# A nanobody against uL23, one side chain at a time

Near the end of a helix in uL23 sits a phenylalanine, with a proline, tyrosines and isoleucines adding to the hydrophobic surface around it. This is our binding site on the large ribosomal subunit protein of Onion yellows phytoplasma. Every structure and binding effect here comes from computation, not experiment.

The target: MNKYYDLVKAPIITELTNKLIERQNKYTFKVAKTANKVEIKKALESIFQVKVLSVNTRNVLPQFKRKGKFEGYTSGYKKAICKVAPGQKIEILANE

The starting nanobody: EVQLVESGGGLVQAGGSLRLSCVASGITLSENAVAWYRQPPGNERDWVATIWAGMIALADSVKGRFTVSRDNAKNTLYLQMNSLEPEDTATYYCWDNNNKIWGQGTLVTVSS

This is the structural model for those sequences.
């Protein structure tokens, strides 16, 4: 069963999330809307061999966006903020 | 159908460098969780690194000396090993977590 990689979709990289990594060792991910905290913790620990101390999730509602002349709504998603044990790190590729 | 083929192993002196390759077929590496493991002689396989969804984690024993990269056009995962030590001697395996498939392994021997 390959459900773990279906749960965690991508890292969310912003100025704020980079500060969470640097200051608190917390990583922010876009996750499947159906994922719960226990599943997210297990997925990260299984795939990356790290200890996840806590997981917090929030639903992000669809939002109106303008990209140049184009307008539309983003898809909603679930955001997970995951604290990783001190001394352990997940590196994020710059061009992913 | 799914195959992982490691290459790049060999004999190298301590302090040297090697780059290992893992060429995948039957999958798209960027869509899967893929890892490097190593098995020292007479020991169990040890996790070295994972790449998944644009994220990389490395074992503490190799941080600062090994790096992971991926060439999506060639569907190839790389492990760059620098500052090699005799303790890095092992057979290195590529692992596709999604399909539970190992490669055949490539032997790295680090001599002093």
């Amino acid at each position: 069963m390959n459900k773990y990689y279906d749960l965690v979709k991508a890292p969310i990289i912003t100025e704020l999330t980079n500060k969470l990594i640097e200051r608190q060792n917390k990583y922010t991910f876009k996750v499947a809307k159906t994922a719960n905290k226990v599943e997210i913790k297990k997925a990260l620990e299984s795939i990356f061999q790290v200890k996840v101390l806590s997981v917090n999730t929030r639903n992000v509602l669809p939002q109106f966006k303008r990209k140049g002349k184009f307008e539309g709504y983003t898809s909603g998603y679930k955001k997970a903020i995951c604290k990783v044990a001190p001394g352990q790190k997940i590196e994020i590729l710059a061009n992913e | 159908e799914v195959q992982l083929v490691e290459s790049g192993g060999g004999l190298v002196q301590a302090g040297g460098s090697l780059r290992l390759s893992c060429v995948a077929s039957g999958i798209t590496l960027s869509e899967n969780a893929v890892a490097w493991y190593r098995q020292p002689p007479g020991n169990e396989r040890d996790w070295v690194a994972t790449i998944w969804a644009g994220m990389i984690a490395l074992a503490d024993s190799v941080k600062g000396r090994f790096t992971v990269s991926r060439d999506n056009a060639k569907n190839t995962l790389y492990l760059q090993m620098n500052s090699l030590e005799p303790e890095d001697t092992a057979t290195y395996y590529c692992w596709d977590n999604n399909n539970k498939i190992w490669g055949q392994g490539t032997l790295v021997t680090v001599s002093s």

Residues are numbered sequentially along each chain, not by an antibody scheme. The phenylalanine is target F48, and the nanobody covers it mainly with its CDR2 loop. Each trial makes two mutations in the nanobody and is compared with the running best, initially the starting design.

## CDR2 and the surface around F48

In the first trial, W52->I shrinks a CDR2 residue lying against target Y4, Y5, V8, I47 and F48. M55->F alters one nestled among target P11, F29, F48, I90 and I92. Is this variant predicted to outperform the running best?

No, it underperforms, and no reliable binding arrangement emerges. A rigid ring may fit poorly where flexible methionine lay, though the loss of tryptophan could also matter.

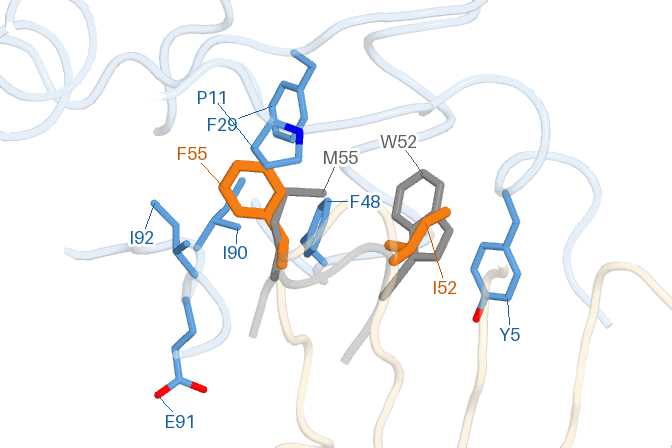
W52->I and M55->F near target Y5, P11, F29 and F48, with old side chains in gray, new ones in orange and target residues in blue. Here and below, any dashes link polar atoms that lie close in one sampled model; some don't hold up in repeat predictions, and the text doesn't count them.

What if W52->I comes with N98->D? Binder N98, in CDR3, touches target Y5 and hydrogen-bonds to N2 through its own backbone. Is the pair favourable or unfavourable in the model?

Neither; it looks neutral. I52 keeps target Y5, I47 and F48, while D98 meets K3 and bonds to the backbone of Y4. Binder S30 gains a hydrogen bond to Y5, and M55 loses target I90. Tryptophan appears replaceable, which casts suspicion on M55->F in the previous trial.

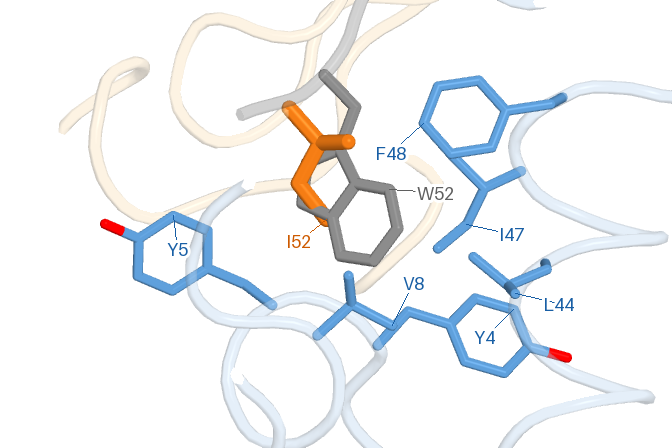
W52->I beside target Y4, Y5, V8, I47 and F48.

A33->G trims a CDR1 residue that grazes target I47. I56->P replaces a CDR2 residue that rests on target E91 and L93 and shares a backbone hydrogen bond with E91. Should we expect the target to be held less tightly?

Yes, less tightly, with the placement now uncertain. Proline has no backbone NH and restricts the chain, so it may disrupt the pairing with E91. The glycine could contribute too.

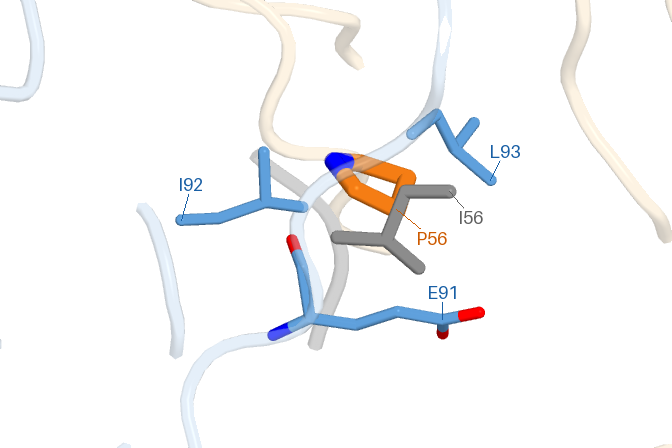
I56->P next to target E91, I92 and L93.

E31->W enlarges a CDR1 residue that only brushes target Y5, and M55->W puts another tryptophan into the P11, F29 and F48 cluster. Does the variant beat the running best in predicted binding?

No, it falls short, and the model cannot dock it convincingly. Both aromatic replacements of M55 have come in losing pairs, suggesting limited room there.

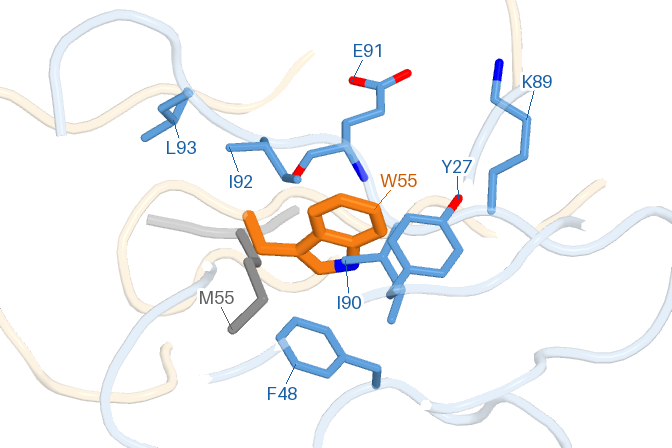
M55->W, with the variant laid onto the earlier design's pose, among target Y27, F48, I90 and I92.

## The flanks at Y5 and E91

L58->M changes a CDR2 residue in faint contact with target E91. With it comes N98->D, again replacing the asparagine beside target N2 and Y5. Is the computed effect favourable or unfavourable?

Unfavourable, with no trustworthy structure for the complex. N98->D was tolerated with another partner, so L58->M is the likelier cause, but its meagre contact does not explain why.

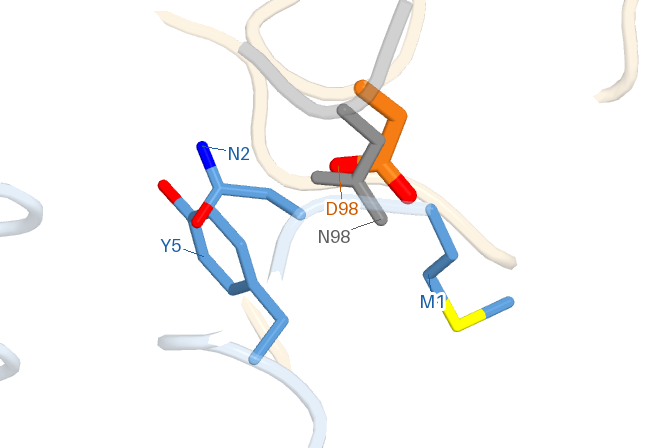
N98->D near target M1, N2 and Y5.

Binder G54 makes a backbone hydrogen bond with target L93, just as I56 does with E91. Are G54->P and I56->H predicted to loosen the grip?

Yes, they loosen it, and the binding mode becomes unclear. These bonds join CDR2 to the target much like neighbouring strands. Proline could distort that pairing, and histidine is a more polar neighbour for L93.

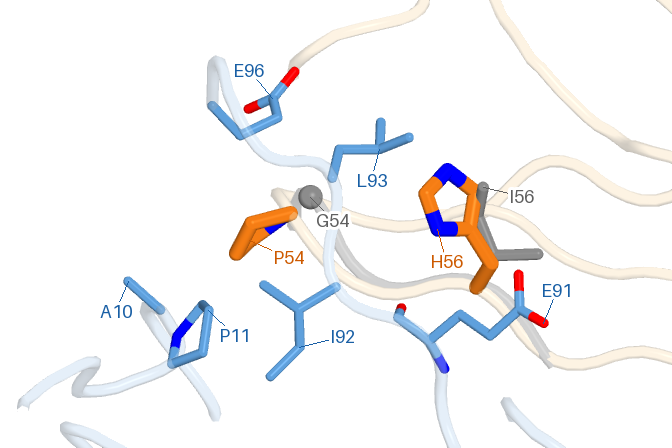
G54->P and I56->H, with the variant laid onto the earlier design's pose, near target P11, E91, I92 and L93.

I51->Y swaps a CDR2 residue touching target L93, while I56->V shortens the one lying on E91 and L93. Does this outperform the running best in the model?

No, they perform alike. Both new side chains touch L93, and V56 keeps its backbone bond to E91 despite losing the packing there. Keeping that bond and a hydrophobic cover for L93 may be enough.

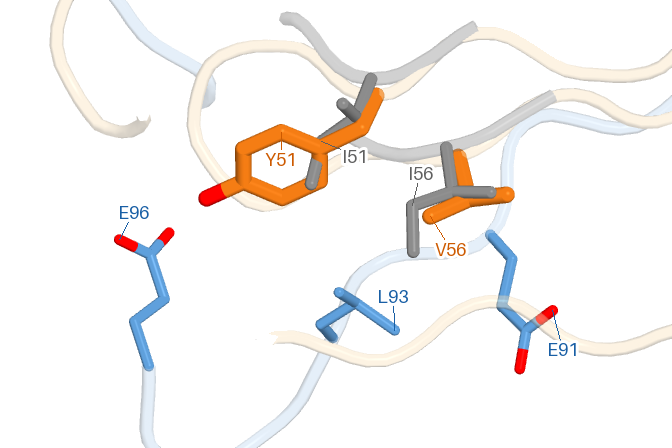
I51->Y and I56->V beside target E91, L93 and E96.

A33->I extends the CDR1 residue just within reach of target I47, and N98->M replaces the asparagine at N2 and Y5. Is the pair predicted to help or hurt?

Neither; it comes out about even. I33 and M98 both lie against Y5, but the bond to N2 disappears. Binder W52 trades target Y5 and I47 for K9, A10 and P11, and binder T50 loses F48. The gains and losses seem to cancel.

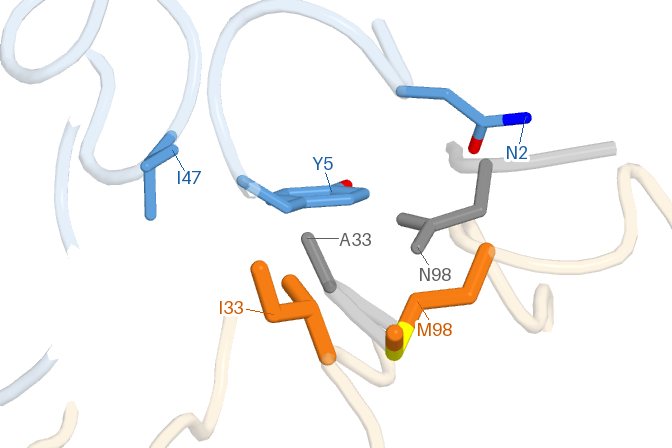
A33->I and N98->M around target N2, Y5 and I47.

## Around I47 and P11

W52->E brings a charge to the residue covering target Y4, Y5, V8, I47 and F48. N98->L removes the amide side chain near N2 and Y5. Is weaker binding expected?

Yes, weaker, and the nanobody finds no well-defined position. Position 98 has accepted both aspartate and methionine, so the glutamate is the main suspect. Burying a carboxylate against hydrophobic groups is usually costly.

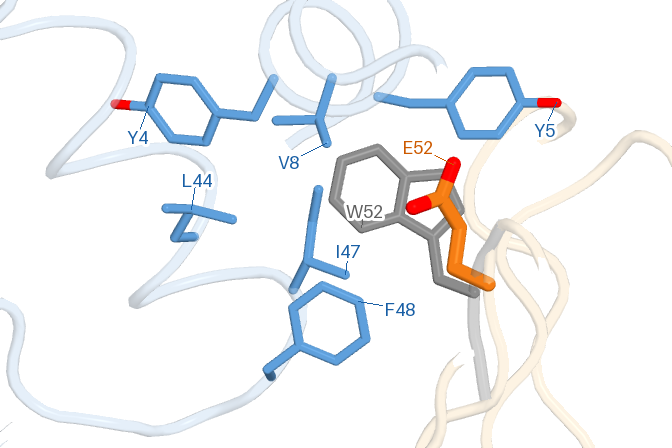
W52->E facing target Y5, V8, I47 and F48.

In CDR2, T50 contacts target I47 and F48 and hydrogen-bonds to the I47 backbone, while A53 skims K9, P11 and E96. Do T50->I and A53->T improve on the running best's predicted binding?

No, the variant does worse and its placement is unreliable. Isoleucine lacks threonine's hydroxyl for hydrogen bonding, and a branched residue at 53 may crowd the target.

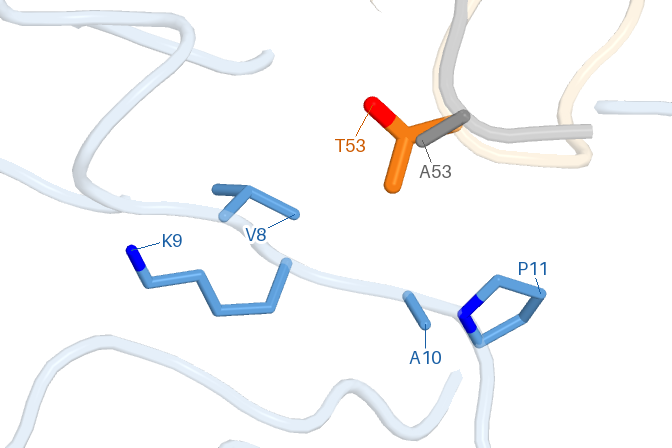
A53->T, with the variant laid onto the earlier design's pose, beside target V8, K9, A10 and P11.

The same residues, one bonded to target I47 and the other close to K9 and P11, now become T50->L and A53->D. Is that favourable or unfavourable for modelled binding?

Strongly unfavourable, again without a dependable complex. The hydroxyl is gone once more, and aspartate adds both bulk and charge near P11. These trials cannot separate the two positions.

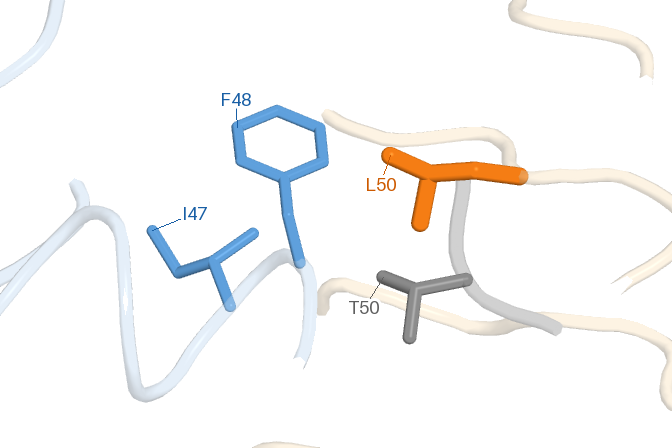
T50->L against target I47 and F48.

W52->L reduces the side chain spanning target Y4, Y5, V8, I47 and F48. I56->L moves the branch point of the one on E91 and L93. Will the target be bound less tightly in the prediction?

No, more tightly, and this becomes the running best. L52 touches only I47 and F48, L56 preserves its predecessor's contacts, and binder N98 no longer packs against Y5. The contacts do not explain the gain, although the leucines may simply fit with less strain.

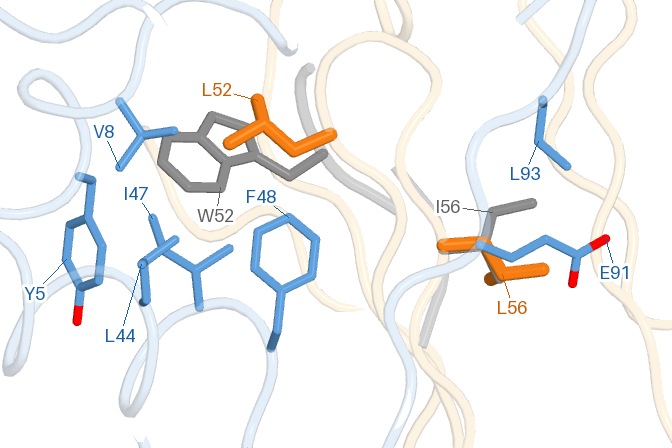
W52->L and I56->L with target Y5, I47, F48, E91 and L93.

## Both sides of the CDR2 loop

A57->L enlarges a CDR2 residue sitting on target F48, and N97->Y enlarges a CDR3 residue against Y5. Is the variant expected to outperform the new running best?

No, it underperforms badly, with no convincing fit. Leucine may be too much hydrophobic bulk at the end of the F48 helix, or the tyrosine may be poorly accommodated.

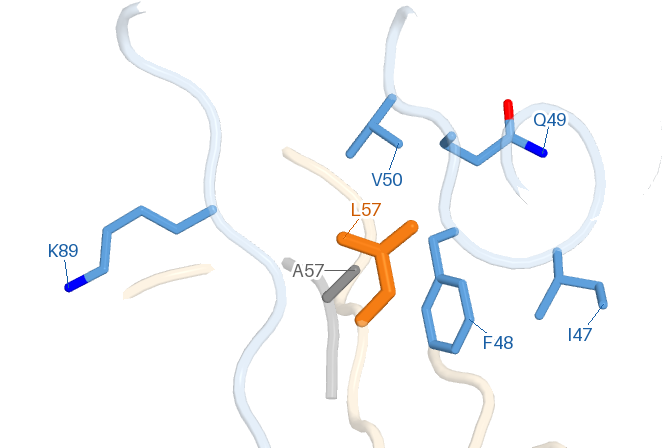
A57->L near target F48, Q49, V50 and K89.

I51->M and L56->D alter two residues that touch target L93, with L56 also bonded to the E91 backbone. Does the model find this favourable or unfavourable?

Very unfavourable, and it cannot place the nanobody with confidence. Position 51 has tolerated tyrosine, which points toward the aspartate. It offers L93 little hydrophobic surface and puts a negative charge beside E91.

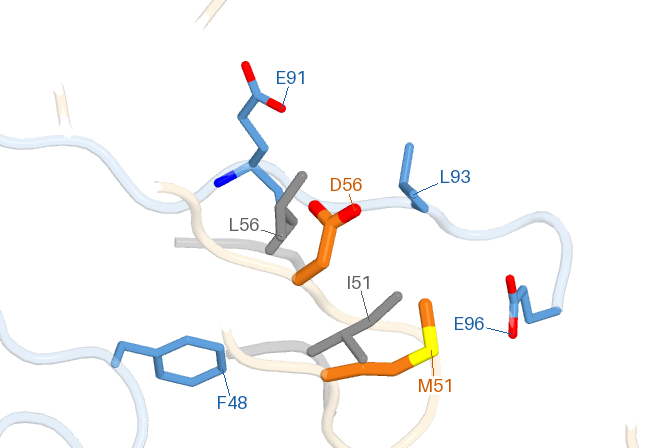
I51->M and L56->D beside target F48, E91, L93 and E96.

A53->G removes a methyl group that lightly touches target K9 and P11. A57->N makes the residue on F48 polar. Is the predicted hold any weaker?

No, it is far tighter, and both mutations join the running best. N57 hydrogen-bonds to the F48 backbone, while G53 stays in light contact with P11. Binder L52 exchanges target I47 for P11, and M55 reaches I13 and Y27. Glycine may let the loop settle closer while asparagine secures it, but neither is tested alone.

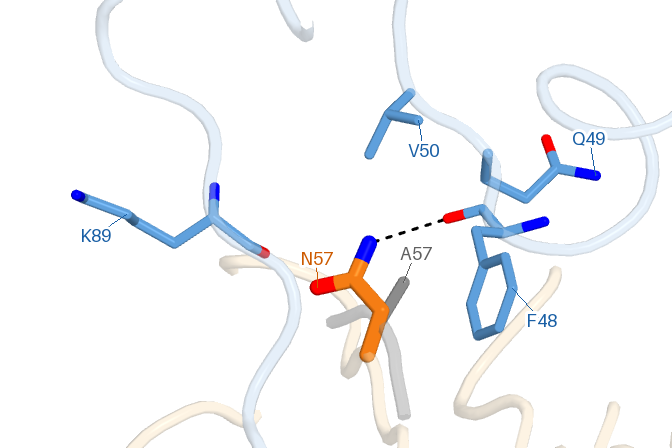
A57->N with target F48, Q49, V50 and K89.

L52->G strips away the side chain on target P11 and F48, and G53->A restores the methyl near P11. Does this variant outperform the running best in computed binding?

No, it does far worse, and the nanobody shifts. G52 hardly reaches F48, A53 grazes target V8 through P11, and binder M55 loses P11, I13 and Y27. An unfilled space at 52 and renewed crowding at 53 could both contribute.

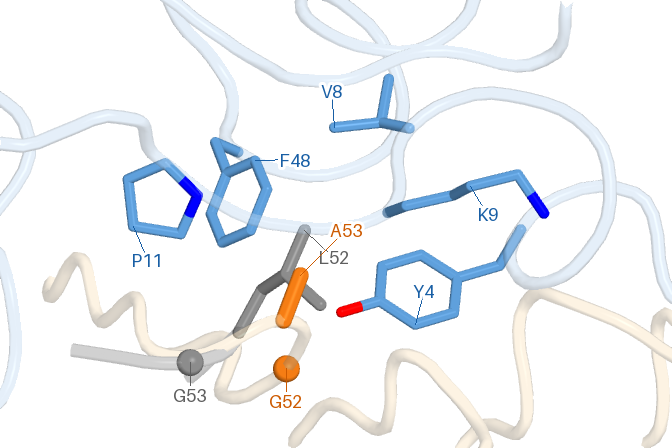
L52->G and G53->A near target V8, K9, P11 and F48.

G54->L adds a side chain to the residue whose backbone bonds to target L93. N97->F replaces one that now only brushes Y5 and I47. Is the predicted effect favourable or unfavourable?

Favourable, and both mutations are kept. L54 retains the backbone bond and packs against target I13, L93 and N95, although binder M55 gives up I13. F97 lies against Y5 and I47. Each plausibly covers more hydrophobic surface. F97's similarity to tyrosine also makes A57->L the likelier problem in the earlier pairing with N97->Y.

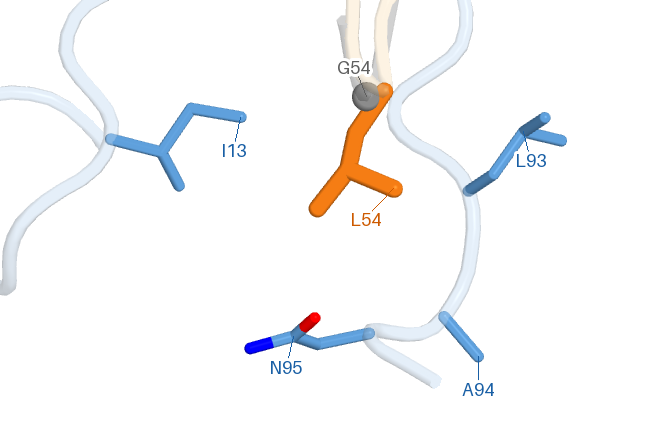
G54->L among target I13, L93, A94 and N95.

## The whole interface

The overall best carries W52->L, A53->G, G54->L, I56->L, A57->N and N97->F. It is predicted to bind far better than the starting design, with a confidently modelled interface.

Its sequence: EVQLVESGGGLVQAGGSLRLSCVASGITLSENAVAWYRQPPGNERDWVATILGLMLNLADSVKGRFTVSRDNAKNTLYLQMNSLEPEDTATYYCWDFNNKIWGQGTLVTVSS

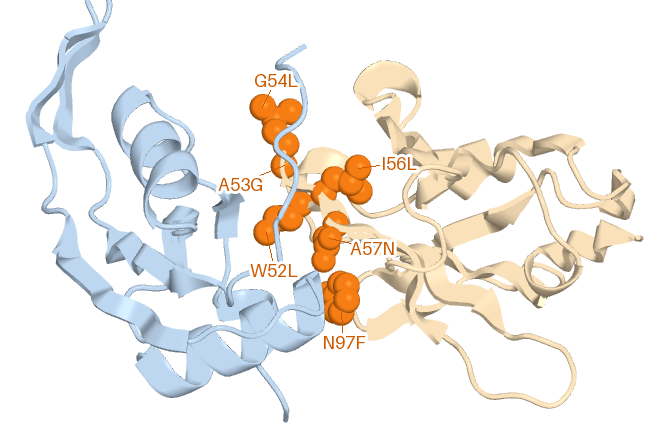
The final complex, with the target in pale blue, the nanobody in pale orange and the side chains that differ from the start as orange spheres.

The predictions favor a binder whose CDR2 carries the interface. Flexible M55 fills the centre among target P11, Y27, F29, F48, I90 and I92. A mid-sized hydrophobic residue at 52 covers P11 and F48, with glycine beside it at 53. Leucines at 54 and 56 cover target L93 while their backbones pair with L93 and E91. Small polar side chains suit 50 and 57, where threonine and asparagine bond to the backbones of target I47 and F48. From CDR3, phenylalanine at 97 covers Y5 and I47, while 98 appears more forgiving.

Since mutations came in pairs, what to avoid is an inference. The predictions disfavor aromatic rings at 55, proline at 54 or 56, histidine at 56, and acidic residues at 52, 53 or 56. They also argue against glycine at 52, added bulk at 53, and larger hydrophobic side chains at 50 or 57.